The target is the small subunit of a phage terminase from Aureliella helgolandensis.

Target sequence: MSNLKAKTEAKLAEPKTLDETNILSGADILTADKLRAVPVVTHEWKAGSQVYVAELTADERDELEQSWGDYKRERDEEDGIGFRAWCAAYCICDASRNRTFIGRQVEAAETIGKKRGKTASRIFNTAARINGLTKADIDELEKN

Starting binder sequence: SEKEEEKEIAKEYALKVLKKEGIEVDEENISVFVEKDYDDDEFYVVVEVEADGETIVVTYEPEGEKIVALSNENGSLFKEYTKEEVEALQ

Here is the predicted structure of the unmutated complex.
């Protein structure tokens, strides 16, 4: 009863212009966001274990894509690391969002690409979801 | 559809497990996602709960040995349940 009344009244009061929505000021935009470290269960790799996956800044997202492009240009065509393992290696972090494999990206991606696919998929799916990587984005990144 | 049914099952299981762990949940702060293993057609369901500035993640694996797992972003919570254990909860 009470929830229905509130919903009905909210619908009838819906804004007719954008000035009734929360349009951010410049000061609001310059305030930093709190980025997440999202837990992902990794029990297939080790019983009772988990990792975290970083929500990236725009700069980190650019670095991920640029470093992937740089790696693809230099790798051996036959034994190359896939983007999914690359992205997982980039985004794995601790609970404070400190990325785990800084300075060890290629080693980590190669290792993850050789691990059980179900777990690597869960890590990558989390990274893609929280960072807004669409299927189209992923397909493009996986092309030569 | 089948994916929508699994979302409801996962949400129900997540709520039971969160209640068991003494975590109060506002249903407006729950998000449910169906995701697939890219190597096969198995899927799992992720229930994300935002509570007091912290993300709690409940993973439901219909086909796995560990069916429901909870963890939070600071690592102070990690629990695993079988389907039978969850279904025995109030």
């Amino acid at each position: 009863m009470s929830n229905l009344k509130a919903k009905t009244e909210a619908k009838l009061a819906e804004p007719k212009t954008l000035d009734e929505t929360n349009i951010l000021s410049g000061a609001d935009i310059l305030t930093a966001d709190k980025l997440r470290a999202v837990p992902v269960v990794t029990h297939e790799w080790k019983a009772g274990s988990q990792v975290y996956v970083a929500e990236l800044t725009a700069d980190e997202r650019d670095e991920l894509e640029q470093s992937w492009g740089d790696y693809k240009r230099e790798r051996d065509e036959e034994d190359g690391i896939g983007f999914r393992a690359w992205c997982a290696a980039y985004c794995i972090c601790d609970a404070s969002r400190n990325r785990t494999f800084i300075g060890r990206q290629v080693e980590a991606a190669e290792t993850i690409g050789k691990k059980r696919g179900k777990t690597a998929s869960r890590i990558f799916n989390t990274a893609a979801r929280i960072n807004g990587l669409t299927k189209a984005d992923i397909d493009e990144l996986e092309k030569n | 559809s089948e994916k929508e049914e699994e979302k409801e099952i996962a949400k129900e299981y997540a709520l039971k497990v969160l209640k068991k762990e003494g975590i109060e949940v506002d249903e407006e702060n729950i998000s449910v996602f169906v995701e697939k293993d890219y190597d096969d057609d198995e899927f799992y369901v992720v229930v994300e709960v935002e509570a007091d500035g912290e993300t709690i993640v409940v993973t439901y694996e219909p086909e796995g040995e560990k069916i429901v797992a909870l963890s939070n972003e600071n690592g102070s919570l990690f629990k695993e349940y079988t389907k039978e254990e969850v279904e025995a909860l109030q």

Every structure and outcome here is a computed prediction, and no binding has been measured.

## Round 1: E54D+E61F+K66L

In binder strand 3, Glu54 has no steady contact, while Glu61 hydrogen-bonds to target His43 and pairs with Lys118 and Arg122, close to the like-charged Glu44. The binder's loop residue Lys66 rests on target His43.

The combination is predicted to stabilize the complex and becomes the baseline. Phe61 packs against target Val41, His43 and Arg122, Leu66 keeps the His43 contact, and Asp54 remains uninvolved. Nonpolar packing and relief of charge repulsion may outweigh the lost salt bridges, though the edits' contributions cannot be separated.

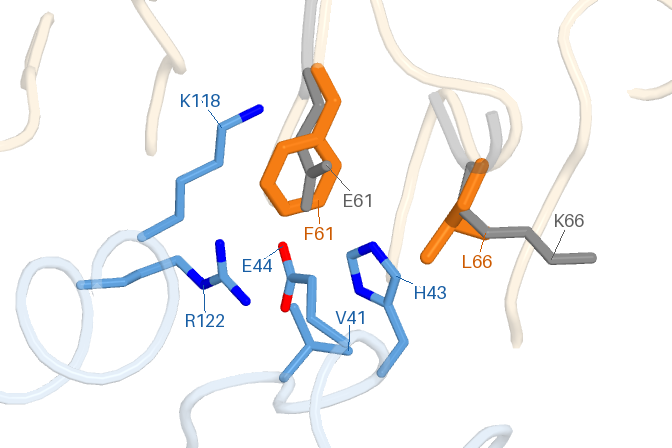
E61F and K66L with target Val41, His43, Glu44, Lys118 and Arg122; old side chains are gray, new ones orange and target residues blue. Only one of the repeated predictions is pictured each time, with dashes for its possible hydrogen bonds; the text goes by what most predictions agree on, which may be fewer bonds.

## Round 2: E35H+E42D+E48F

Three binder glutamates form salt bridges with the target: Glu35 (strand 1) with Arg129, Glu42 (loop) with Lys118, and Glu48 (strand 2) with Arg36 and Arg129.

These edits are predicted to be deleterious and are dropped. Asp42 keeps its bridge, but His35 offers Arg129 only a hydrogen bond and Phe48 only packing. Losing negative charge beside the target arginines is the likely cost.

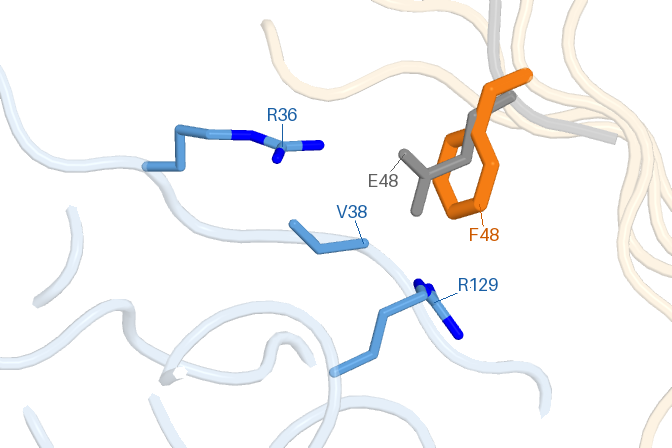
E48F with target Arg36, Val38 and Arg129.

## Round 3: E50D

Binder Glu50, in strand 2, pairs with target Arg36.

Shortening it is predicted to be neutral, so the baseline stands. Asp50 makes no lasting contact, suggesting that this bridge is dispensable, perhaps because binder Glu48 also serves that arginine.

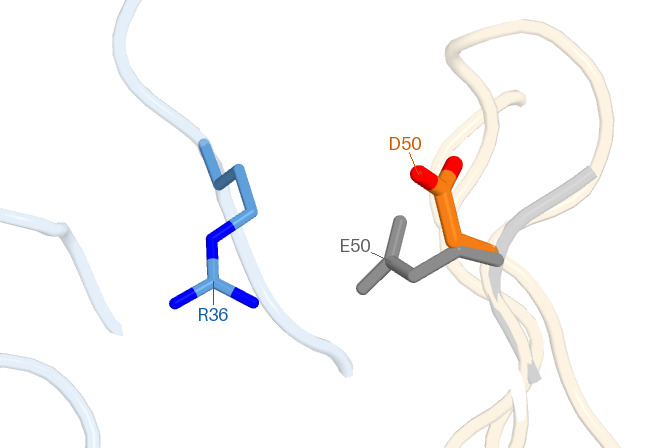
E50D with target Arg36.

## Round 4: E50D+V57A+T59N

E50D returns alongside edits to binder strand 3, where Val57 packs against target Pro39 and Thr59 has no steady partner.

The set is predicted to destabilize the complex severely and is discarded. Asp50 again loses its bridge, Ala57 only grazes target Pro39, and Asn59 only brushes Val41. Since E50D alone is tolerated, suspicion falls on the other two, which reduce nonpolar bulk and replace β-branched residues well suited to a strand.

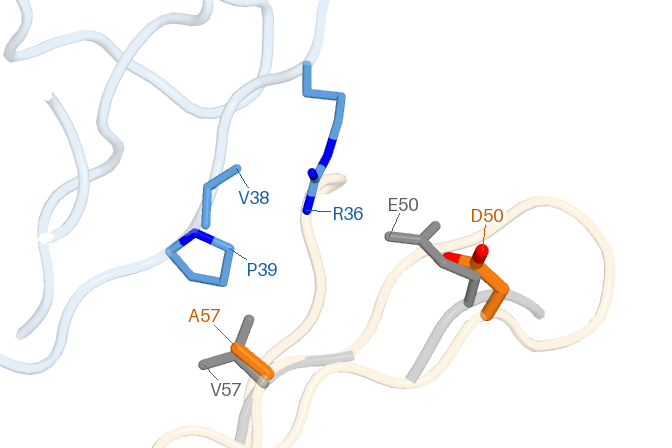
V57A and E50D with target Arg36, Val38 and Pro39.

## Round 5: E35K+E42R+A69L

Binder Glu35 and Glu42 pair with target Arg129 and Lys118, respectively. Binder Ala69, in strand 4, sits against target Val41.

The prediction is strongly deleterious, and the baseline is retained. The variant cannot be placed reliably on the target, so its contacts are unknown. The reversed charges could repel their former partners, and leucine could crowd target Val41.

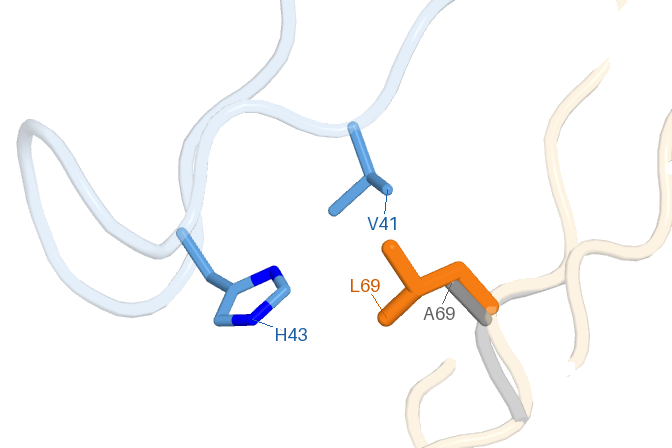
A69L overlaid on the baseline pose, with target Val41 and His43.

## Round 6: E73L

The binder's loop residue Glu73 lies against target Arg36 and Ala37, hydrogen-bonding to the latter's backbone.

Leucine is predicted to leave stability essentially unchanged and is not adopted. It finds no steady partner, while binder Thr55, Val68 and Leu70 gain packing on target Val38, Val41 and Pro39, respectively. These gains may offset losses here and elsewhere.

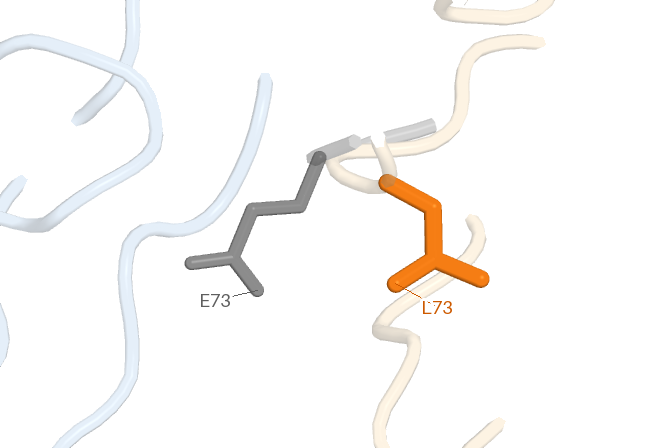
E73L with the old binder overlaid on the new pose, and no target residue near enough to show.

## Round 7: F61Q+E73D+F78Y

Binder Phe61 covers target Val41, His43 and Arg122, and binder Glu73 touches target Arg36 and Ala37. In binder strand 5, Phe78 lies along target Gly48, Ser49 and Gln50.

Together, the edits are predicted to destabilize the complex greatly and are set aside. No dependable binding arrangement emerges. Losing the ring at binder position 61 is a plausible cause, but it is not isolated.

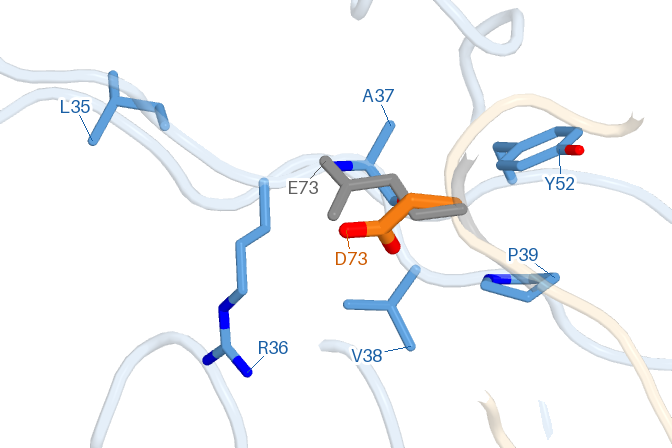
E73D overlaid on the baseline pose, with target Leu35 to Pro39 and Tyr52.

## Round 8: F61Y

This edit adds a hydroxyl to binder Phe61, which packs against target Val41, His43 and Arg122.

It is predicted to be highly deleterious, so phenylalanine stays. Tyr61 touches target Lys118 and Arg122 and hydrogen-bonds to the arginine, but leaves Val41 and His43. Binder Asn72 and Glu73 also lose hydrogen bonds. The site appears to prefer a wholly nonpolar ring that reaches target Val41.

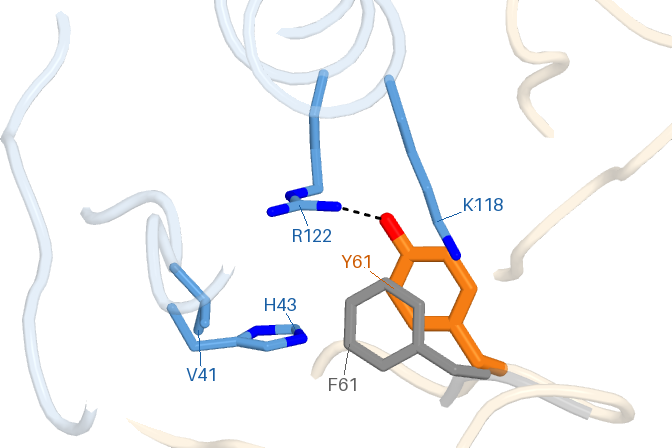
F61Y with target Val41, His43, Lys118 and Arg122.

## Round 9: Y38F

This edit removes the hydroxyl from binder Tyr38, a loop residue resting on target Arg84.

The change is predicted to be beneficial and enters the baseline. Phe38 keeps the contact with target Arg84, adds packing on Ser121 and Phe124, and makes a backbone hydrogen bond to Ser121. Without a polar tip to accommodate, the ring probably settles more easily against these helical residues. Elsewhere, binder Glu73 gains a salt bridge to target Arg36 as binder Glu50 loses one.

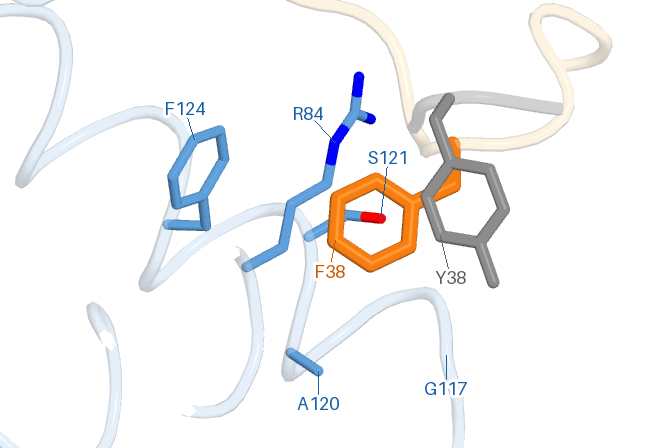
Y38F with target Arg84, Gly117, Ala120, Ser121 and Phe124.

## Round 10: E35V+E48D+S71A

Binder Glu35 pairs with target Arg129, and binder Glu48 with both Arg36 and Arg129. Ser71, in binder strand 4, touches target Pro39 and hydrogen-bonds to Gln50.

Predicted to destabilize the complex, this trio is not kept. Val35 packs on target Asn125 instead, Asp48 scarcely reaches either arginine, and Ala71 retains only the Pro39 contact. The combined loss of polar interactions probably explains the decline.

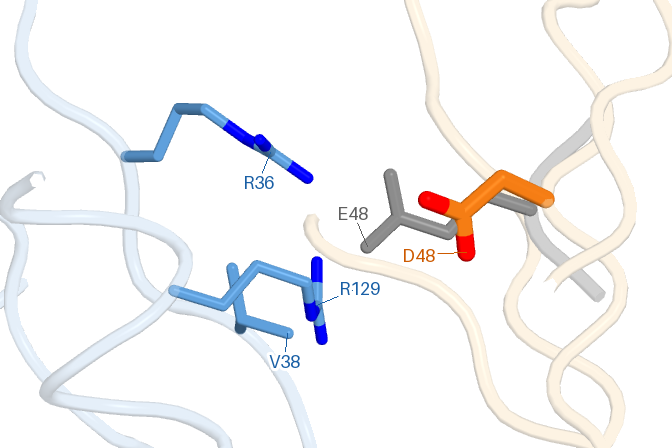
E48D with target Arg36, Val38 and Arg129.

## Round 11: F33L

Phe33, in binder strand 1, leans on target Arg129.

The predicted effect is neutral, leaving the baseline in place. Leu33 makes the same contact, so an aromatic ring seems unnecessary here.

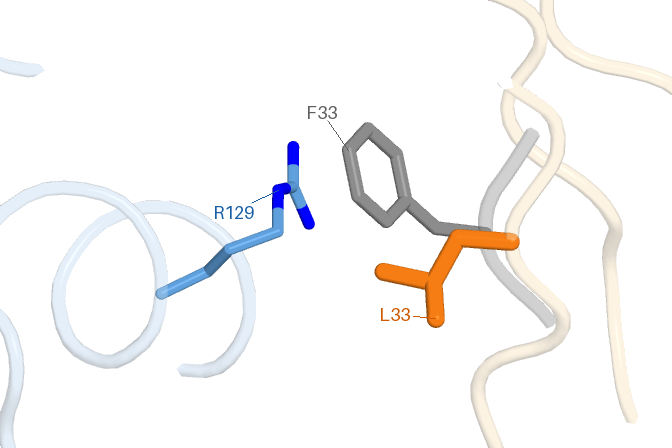
F33L with target Arg129.

## Round 12: F78K

Binder Phe78 now touches target Val41, Gly48 and Gln50.

Lysine is predicted to be neutral and is not carried forward. It lies along target Ser49 and Gln50 and hydrogen-bonds to the Gly48 backbone, which may compensate for the lost ring.

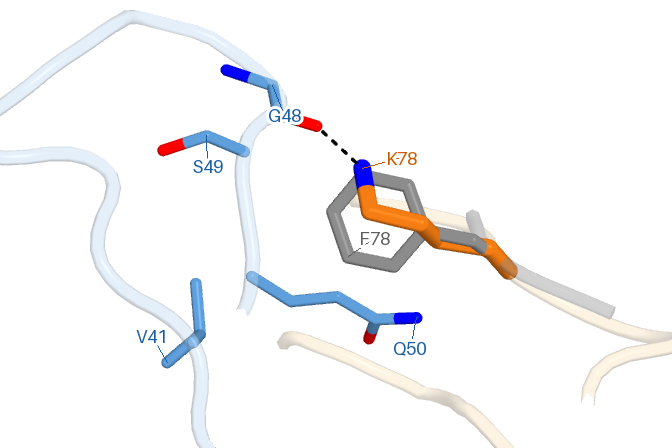
F78K with target Val41, Gly48, Ser49 and Gln50.

## Round 13: V57T+F61D+S71T

Binder Val57 and Ser71 both touch target Pro39, and the serine also bonds to target Gln50. Binder Phe61 covers target Val41, His43 and Arg122.

The edits are predicted to be deleterious, and the baseline holds. Thr57 makes only glancing contacts, and Thr71 loses the hydrogen bond. Asp61 pairs with target Lys118 but sits near Glu44. Weaker packing and charge repulsion may both contribute.

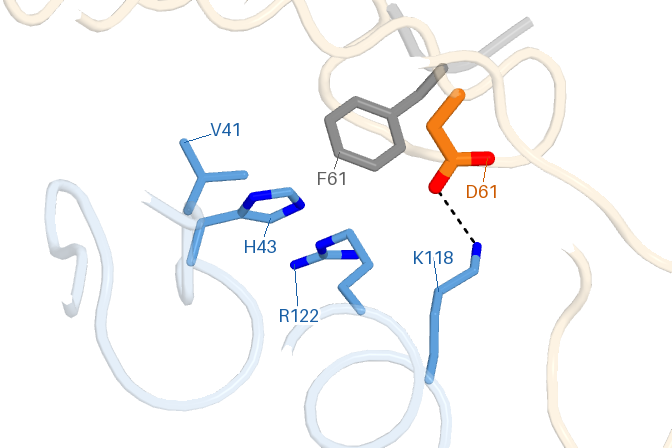
F61D with target Val41, His43, Lys118 and Arg122.

## Round 14: F33L+Y44F+G75A

Binder Phe33 rests on target Arg129. Tyr44, in binder strand 2, packs against target Arg122 and hydrogen-bonds to Asn125, while binder loop residue Gly75 skims target Tyr52 and Ala95.

A large destabilization is predicted, and the set is dropped. Leu33 and Ala75 keep similar contacts, but Phe44 loses the hydrogen bond. With F33L neutral alone, the likely causes are the missing hydroxyl, a loop that needs glycine's flexibility, or both.

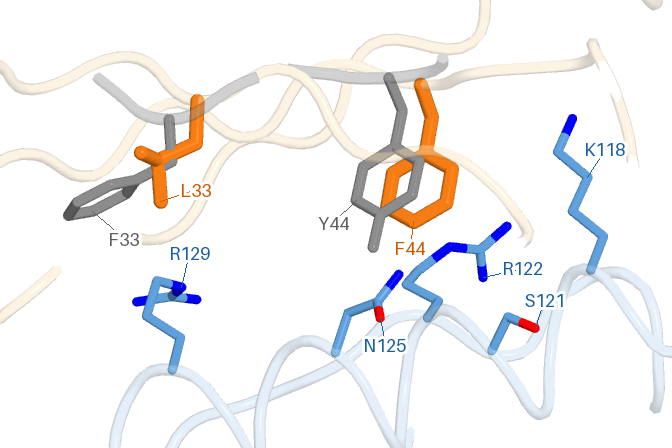
Y44F and F33L with target Lys118, Ser121, Arg122, Asn125 and Arg129.

## Round 15: F33Y

Binder Phe33, lying against target Arg129, gains a hydroxyl.

This is predicted to make little difference, and the baseline is unchanged. Tyr33 preserves the packing, so the position appears to accept various bulky side chains.

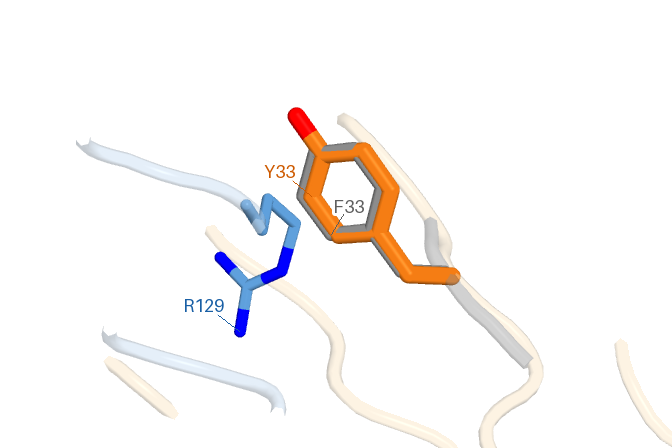
F33Y with target Arg129.

## Round 16: F61E+N72P+E80Y

Binder Phe61 packs on target Val41, His43 and Arg122. Binder Asn72 (strand 4) makes a backbone hydrogen bond to target Tyr52, and binder Glu80 (strand 5) lightly touches target Val41, His43 and Gly48.

The combination is predicted to be severely deleterious and is discarded. Glu61 regains its salt bridges but again lies near target Glu44, and Tyr80 packs on target His43. Pro72 touches target Tyr52 and Ala95 without the hydrogen bond, while binder Ala69 and Ser71 lose their contacts. Proline, which lacks a backbone NH, may disrupt this strand and compound the loss of Phe61.

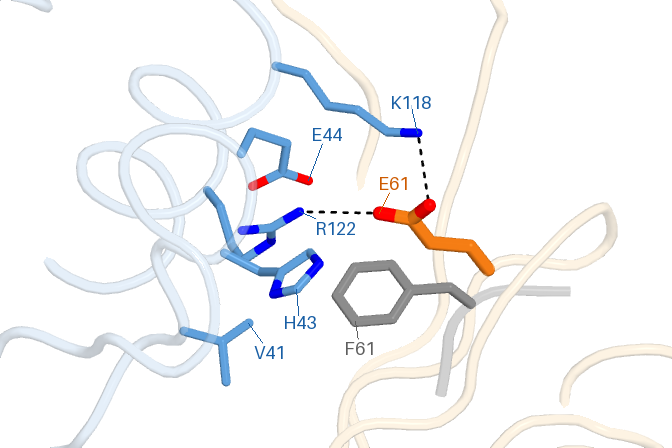
F61E with target Val41, His43, Glu44, Lys118 and Arg122.

## Round 17: F33Y+E42M+E73R

Binder Phe33 touches target Arg129, and binder Glu42 pairs with target Lys118. Binder Glu73 pairs with target Arg36 and packs on Ala37 and Val38.

These edits are predicted to destabilize the complex and are not adopted. Tyr33 keeps its contact, Met42 hardly meets target Lys118, and Arg73 has no steady partner. Since F33Y alone is neutral, the two lost salt bridges are the likelier cause.

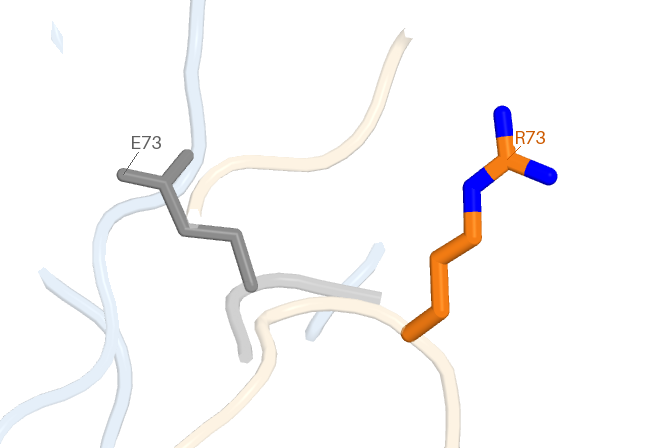
E73R with the old binder overlaid on the new pose, and no target residue near enough to show.

## What the predictions favor

The best design carries Y38F+E54D+E61F+K66L and is predicted to form a far more stable complex than the starting binder.

Final binder sequence: SEKEEEKEIAKEYALKVLKKEGIEVDEENISVFVEKDFDDDEFYVVVEVEADGDTIVVTYFPEGELIVALSNENGSLFKEYTKEEVEALQ

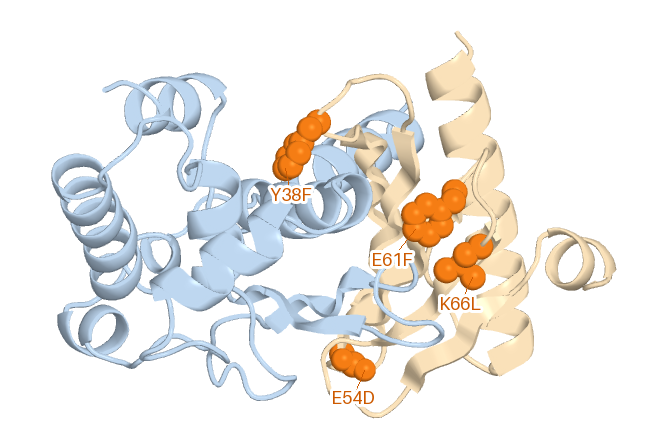
The final complex, with the target pale blue, the binder pale orange and side chains that differ from the start as orange spheres.

The predictions favor phenylalanine at two binder positions: 38, against target Arg84, Ser121 and Phe124, and 61, against target Val41, His43 and Arg122. Tyrosine is predicted to be less stabilizing at both. Binder positions 33, 50, 73 and 78 tolerate the single substitutions tried.

The remaining preferences rest on combined edits and are less certain. Binder glutamates at 35, 42 and 48 suit the target's Arg129, Lys118 and Arg36. Binder Val57, Leu66 and Ala69 supply nonpolar packing on target Pro39, His43 and Val41, while binder Tyr44, Ser71 and Asn72 provide hydrogen bonds to target Asn125, Gln50 and Tyr52. The predictions argue against removing or reversing those negative charges together, placing polar residues at binder position 61, shrinking Val57, or putting proline at 72.